# Fitting a helical minibinder to a phosphoesterase surface

How do you cover a surface where greasy side chains sit right beside polar ones? Burying hydrocarbon is generally favorable, but burying a polar group without a partner carries a cost. That was the problem posed by this site on a phosphoesterase from an Actinomycetes bacterium, made up of helices and nearby loops.

Target sequence: MKALAIADTHVETMEQLIWLQHVLLPYVSGVDVILHAGDAVIPEVADHLSGLRPTHTVCGESDHLPLRWSTPQTDIVELGDFTIGLTHGRGGLGELAELMDGPFSEVDAIVYGHTHEPFVGRIGEVLLVNPGSPMSEDVSPRNTIAVIEAGEMLQPRVVDVIRPMPHN

Starting 80-residue minibinder: SHSNMSPAEFKRYFNEMFELQLSQLEELKANGLDEEQQGEFIGRAAMIVVDSPDLETAKRKSRALYEEILAAKRAEQAAQ

Structure prediction before any mutation:
């Protein structure tokens, strides 16, 4: 089974939603589930993604109030024989370690966001994945998503995607 | 622009164009387009959805784009 992990999409307009859809176009048919680690920002992002694939969304600090009220701060998602903790986070590994003492005590991986910086690493046996952001033009030098495959082990990869271009 | 569409009309426009362009991209991949060539399609396909005034126009332009890119790819392959 495969998951598409995204975060920090920061979509505020329908034009940006069209761009997000097209950025994801090459990857959506190859995955079973979408994980959105927060800062969507408009509720139409989660609504649209759910129309494409089963979607799990957590809220981030920039999400509009309707989305923040309708989405959890953390979630637990099964991918094949593995469990994935989903959170937005505040950018520190210390917070993720604290979650591992609580709601994420039994997870195999944590997918998080906030920093817009792609990252793959571990705390103990727990895989950490930050997919970065597919839509950041000025904050990160890379526009990225992550794909996580559940085979004999969880195999994450960060994928560079097409940067939003105003005049293609 | 599609700024005059109702929310329901826009959702239909968005969903139908996604389905069409996903099918077009999958066919182009099957015909051997590489990542850079796929990126060209994706960028131009997005602009068609952004710029078109209605679904009929967007579909016509997207089909024309698909045929243009496919023909160029087939010509490239014949030259190899």
């Amino acid at each position: 089974m495969k998951a598409l992990a995204i975060a920090d999409t920061h979509v505020e307009t329908m034009e940006q939603l069209i761009w997000l859809q097209h950025v994801l176009l090459p990857y959506v048919s190859g995955v079973d589930v979408i994980l959105h680690a927060g800062d969507a920002v408009i509720p139409e992002v989660a609504d649209h993604l759910s129309g494409l694939r089963p979607t799990h969304t957590v809220c981030g600090e920039s999400d509009h109030l309707p989305l923040r009220w309708s989405t959890p701060q953390t979630d637990i998602v099964e991918l094949g024989d593995f469990t994935i903790g989903l959170t937005h986070g505040r950018g520190g590994l210390g917070e993720l370690a604290e979650l591992m003492d609580g709601p994420f005590s039994e997870v195999d991986a944590i997918v998080y966001g906030h920093t817009h910086e792609p990252f793959v690493g571990r705390i103990g046996e727990v895989l950490l994945v930050n997919p970065g952001s597919p839509m950041s033009e000025d904050v990160s030098p890379r526009n990225t998503i992550a794909v996580i495959e559940a085979g004999e082990m969880l195999q994450p990869r960060v994928v560079d995607v097409i940067r939003p271009m105003p005049h293609n | 622009s599609h700024s005059n569409m109702s929310p329901a009309e826009f959702k239909r426009y968005f969903n139908e164009m996604f389905e069409l362009q996903l099918s077009q991209l999958e066919e182009l991949k099957a015909n051997g387009l590489d990542e850079e060539q796929q990126g060209e399609f994706i960028g131009r396909a997005a602009m068609i959805v952004v710029d078109s005034p209605d679904l009929e126009t967007a579909k016509r332009k997207s089909r024309a784009l698909y045929e243009e890119i496919l023909a160029a790819k087939r010509a490239e392959q014949a030259a190899q």

Every structure here was modelled, and every binding outcome is a prediction from those models, with nothing measured. Each candidate was built on the best design so far, the baseline, and compared with it. Residues belong to the binder unless marked as the target's.

At the start, helix 1 laid F10, F14, F18, L22 and L25 against the target, with a salt bridge from K11 to target D47. Helix 2 contributed I42, A46, V49 and V50.

## The edges of the contact patch

When it came to G39A with M47F, predicted binding stayed about where it was. Position 39 only grazed target I162 with either residue. M47 had brushed target W19 and P166, and F47 settled against target M165, but that packing brought no clear benefit. The baseline stood.

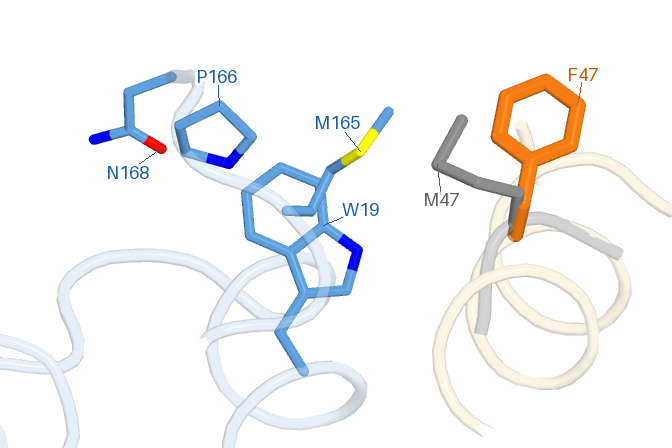
M47F near target W19, M165 and P166, with the old side chain gray, the new one orange and target residues blue. Throughout, dashed lines are the polar contacts of just the one model drawn; only those that persist from model to model count as bonds in the text.

The computed outcome for F10K with K29E was a wash. K10 gave up the ring's packing on target M14 and I18, and E29 lost a faint touch on target P26. F14 shifted toward target M14 and away from target L17 and Q21, perhaps covering part of the vacancy. Neither edit was kept.

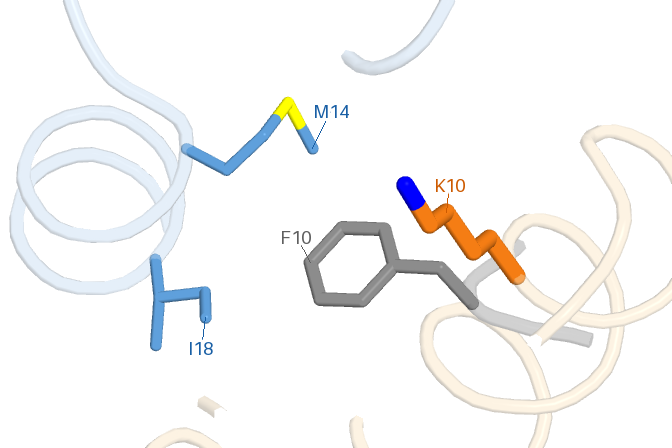
F10K beside target M14 and I18.

The takeaway for F10N with G43A was that predicted binding held roughly steady, so the baseline stayed. N10 also had no lasting target contact, and F14 shifted as before. A43, like glycine, only skimmed target W19. Both replacements at position 10 suggested that its ring was dispensable.

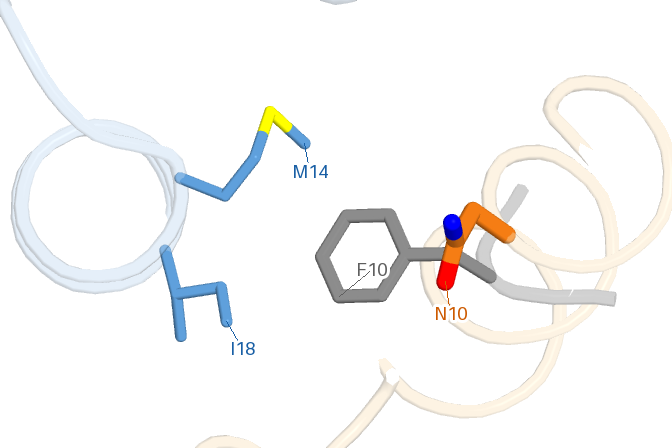
F10N beside target M14 and I18.

## The helix faces over target H22 and L25

In terms of expected binding, I42L with A46V made the candidate superior to the baseline. L42 retained target H22, P26 and I162 and also reached target L25 and P164. V46 kept target W19 and H22 and added target P164. Elsewhere, L22 picked up target V28, while E35 and Q38 packed against target I162. The reshaped aliphatic pair probably filled the space between the target's helix and loop better, though the credit could not be divided. Both edits were carried forward.

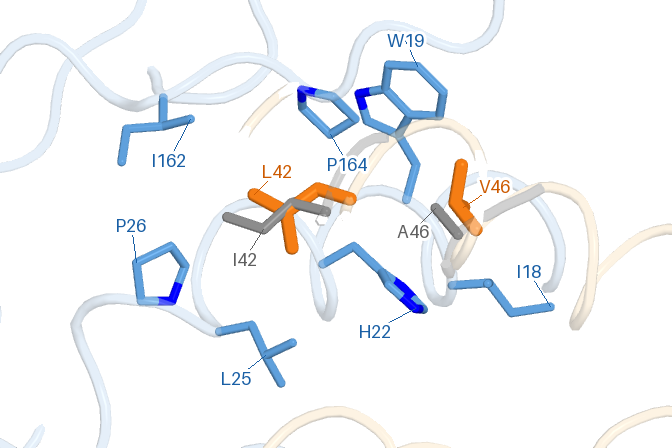
I42L and A46V among target W19, H22, L25, P26, I162 and P164.

Next came F18D with E35Q, and predicted affinity worsened sharply. The candidate could not be placed reliably on the target. F18 had rested on target Q21, L25, V28 and L52, and E35 on target I162. A short, charged aspartate on that mostly oily patch was the likelier culprit, although it was not tested alone.

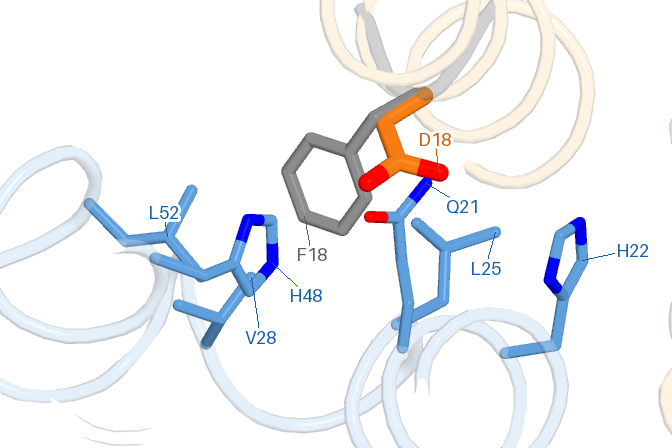
F18D overlaid on the baseline pose, near target Q21, L25, V28 and L52.

The candidate carrying Q21K and L22M fell far short of the baseline in predicted binding, and its placement was uncertain. Q21 had hydrogen-bonded to target H22, while L22 lay on target L25 and V28. Lysine cannot accept a hydrogen bond as an amide can, and methionine is floppier than leucine, so either might have loosened the fit.

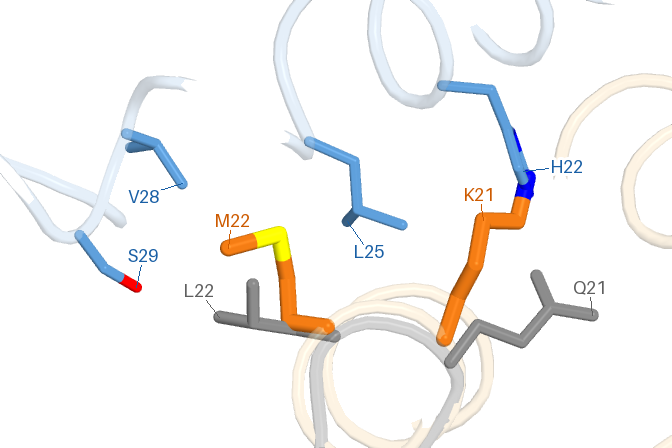
Q21K and L22M overlaid on the baseline pose, near target H22, L25 and V28.

As for L22F with E35V, modelled binding got much worse, with no dependable bound arrangement. The ring may have been too broad for leucine's place on target L25 and V28. Valine also shortened the side chain that had reached target I162, so the cause remained open.

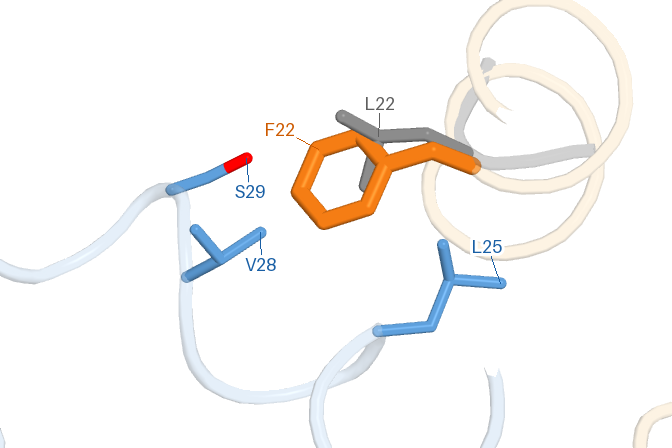
L22F overlaid on the baseline pose, near target L25, V28 and S29.

The predicted outcome for L42M with V46I was a heavy loss. No convincing complex emerged to replace L42's broad packing or V46's fit against target W19, H22 and P164. Both replacements were hydrophobic, which suggested that size and branching mattered here as well as greasiness.

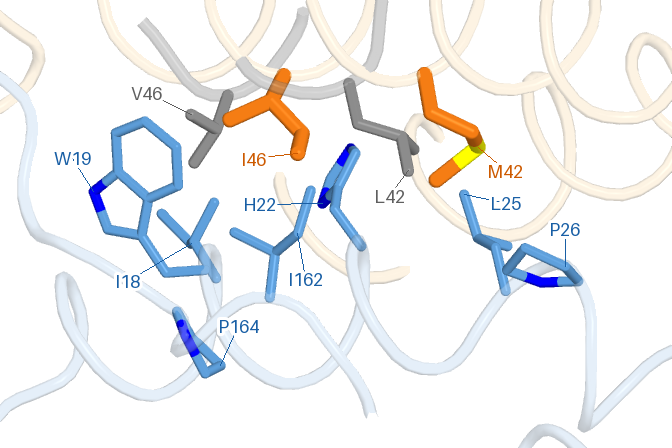
L42M and V46I among target W19, H22, L25, P26 and P164.

The takeaway for L25I with E35K was that computed binding deteriorated badly. I25 kept its contact with target L25 but lost target P26, perhaps because isoleucine branches closer to the backbone. K35 still lay on target I162, E26 packed on target S29, and K29 gained a hydrogen bond to the backbone of target P26. These modest changes did not explain so large a drop.

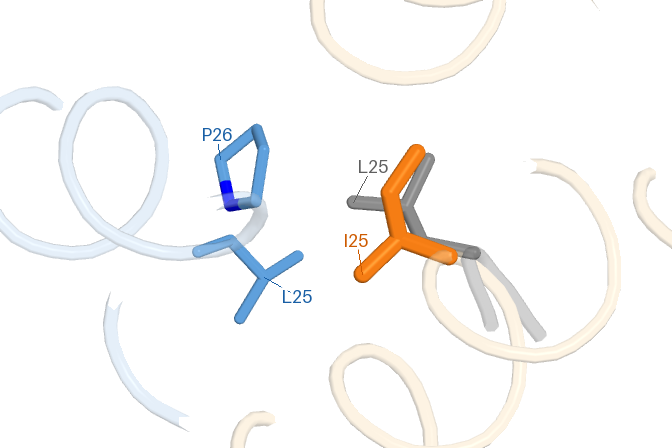
L25I beside target L25 and P26.

For binding, K29W with V49Y presumably left the candidate far inferior to the baseline, and no trustworthy pose was found. K29 had only skirted target P26, whereas V49 sat directly on target I18 and H22. Crowding by tyrosine was a plausible reason, though the bulky tryptophan could also have interfered.

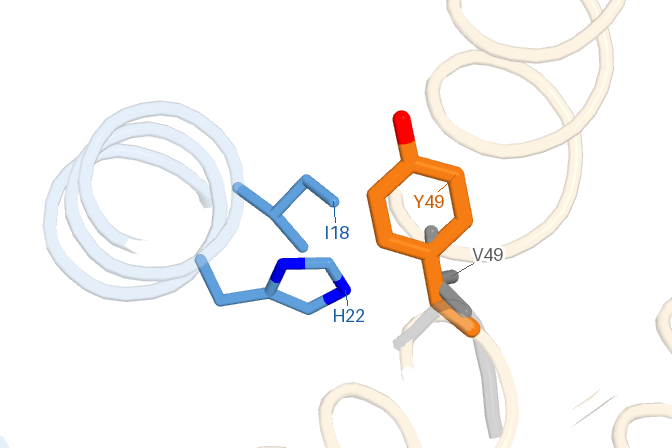
V49Y overlaid on the baseline pose, near target I18 and H22.

With L42I and A45G, predicted affinity worsened greatly and the docking became uncertain. Isoleucine had been workable in the starting design, but it may have suited V46 less well or forfeited leucine's reach to target L25 and P164. A45 had hardly met target H22, so any harm from glycine more likely came from destabilizing helix 2.

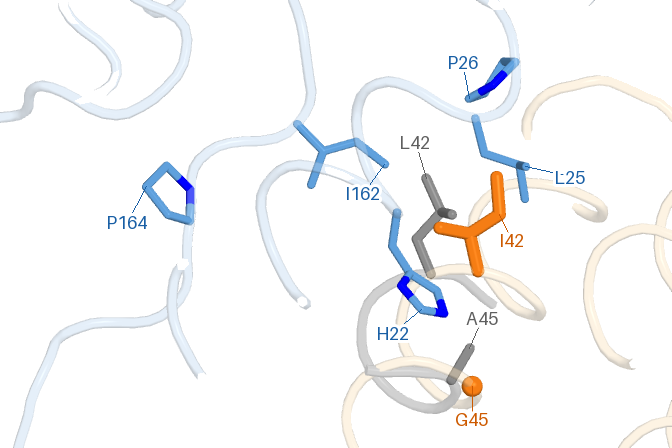
L42I and A45G near target H22, L25, P26, I162 and P164.

The candidate with F10Y and Q21R underperformed the baseline by a wide margin in modelled binding, and it sat differently on the target. Y10 did not hold F10's contact with target M14. R21 traded the hydrogen bond to target H22 for one to target Q21, and packed on target I18. Since position 10 had tolerated losing its contacts before, suspicion fell on position 21. The baseline remained the I42L/A46V design.

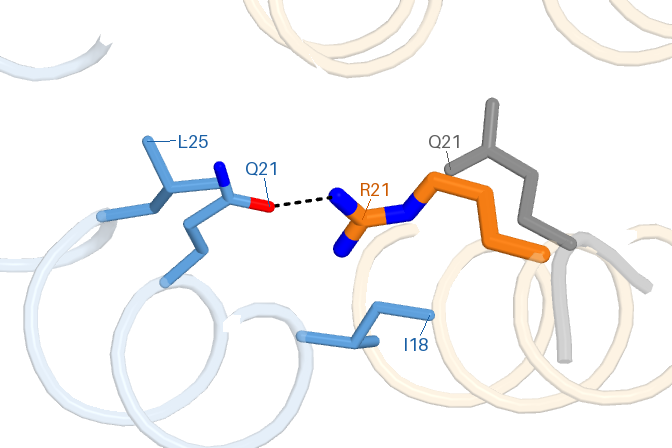
Q21R near target I18, Q21 and L25, with the baseline binder overlaid on the candidate's pose.

## The N-terminal loop and helix 1

When it came to H2I with E26D, predicted binding got better. H2, in the N-terminal loop, had made no persistent contact, but I2 packed on target M14, E15 and I18. F10 also picked up target I18. D26 preserved the hydrogen bond to target S29 with a shorter side chain. The added hydrophobic cover seemed the likelier source of the gain, though it was not isolated. Both edits entered the baseline.

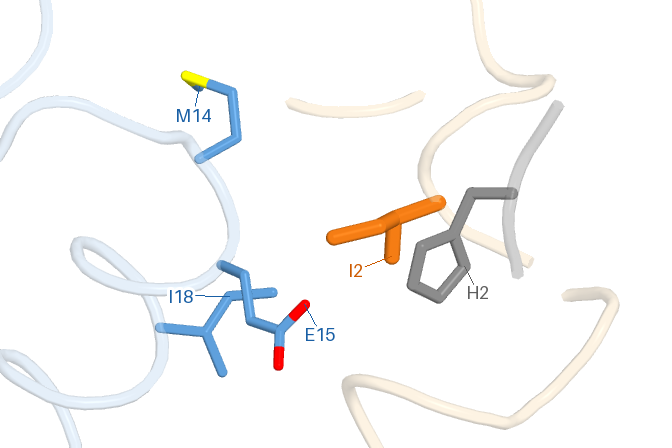
H2I beside target M14, E15 and I18.

The computed outcome for L22F with E35K was a large loss, without a credible pose. As before, the edits replaced side chains resting on target L25 and V28 and on target I162. The repeat strengthened the case against a ring at position 22, but position 35 had changed both times too.

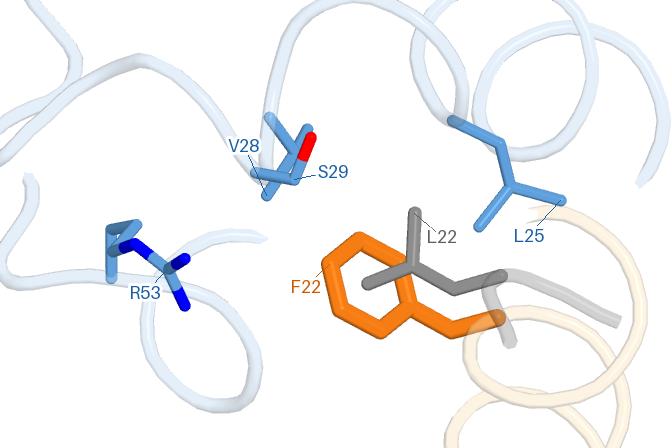
L22F near target L25, V28, S29 and R53.

The takeaway for F10L with F14R was that predicted binding improved. L10 held target M14 while releasing target I18 and H48. R14 also let go of target H48, but kept the packing on target L17, I18 and Q21 and added a hydrogen bond to that glutamine. F18 gained target H48 and lost target V28. Arginine plausibly suited this mixed surface because its hydrocarbon stem could pack while its tip donated a hydrogen bond. The pair was carried forward, with neither edit tested alone.

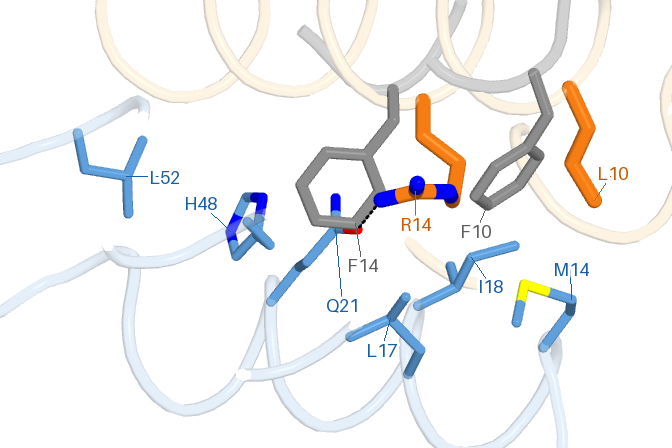
F10L and F14R among target M14, L17, I18, Q21 and H48.

## Helix 2 against the target's proline-rich loop

In terms of expected binding, G43V with R44H made the candidate far inferior to the baseline. G43 had lightly brushed target P164, M165 and P166, and position 44 had no stable contact with either residue. V43 and V46 now packed on target P164, but E35 and Q38 lost target I162, and G39 lost its backbone hydrogen bond to target M165. Valine may have propped the helix away from the loop, where alanine had been tolerated in an earlier background. The edits were dropped.

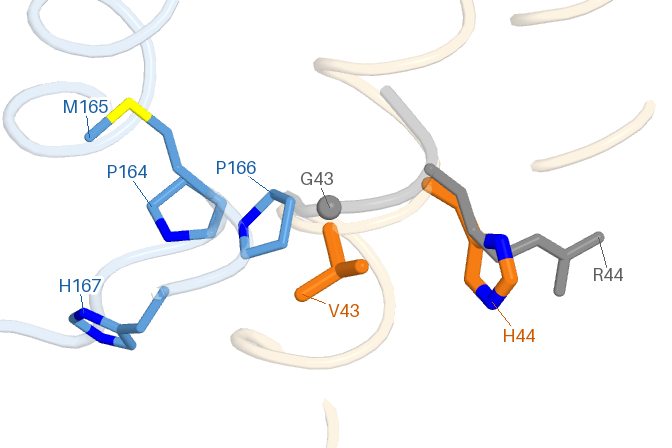
G43V and R44H near target P164, M165, P166 and H167.

## The whole interface

The best design carried H2I, F10L, F14R, E26D, I42L and A46V. Its predicted binding was far better than the start's, and its interface was modelled with confidence.

Final sequence: SISNMSPAELKRYRNEMFELQLSQLDELKANGLDEEQQGEFLGRAVMIVVDSPDLETAKRKSRALYEEILAAKRAEQAAQ

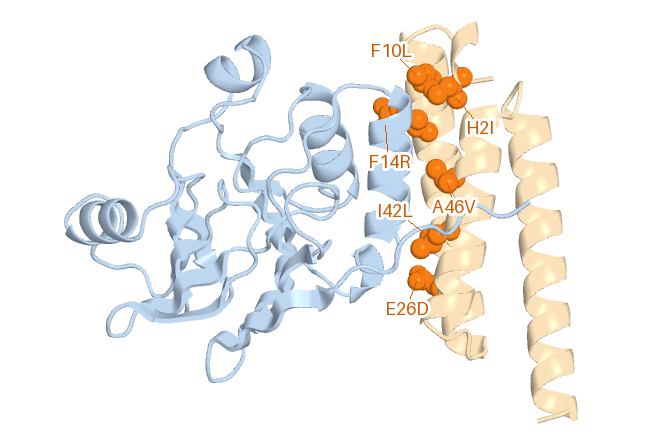
The final complex, with the target pale blue, the binder pale orange and side chains that differ from the start as orange spheres.

The predictions favored a closely fitted hydrophobic center: F18, L22 and L25 around target L25, L42 bridging target H22 and the loop at target I162 and P164, and V46 and V49 over target I18 and H22. Toward the edge, they favored I2 on target I18, while position 10 was fairly permissive.

Polar groups fared well where they had partners: K11 with target D47, R14 with target Q21, Q21 with target H22, D26 with target S29, and K29 with the backbone of target P26. Small residues at 39 and 43 appeared to let helix 2 approach the target's loop.

Because edits came in pairs, the cautions are inferences. The predictions argued against charge at 18, long basic residues at 21, rings at 22 or 49, valine at 43 and glycine at 45. Even mild hydrophobic swaps at 22, 25, 42 and 46 accompanied large predicted losses, so those positions call for a matching shape, and position 35 is most safely left as glutamate.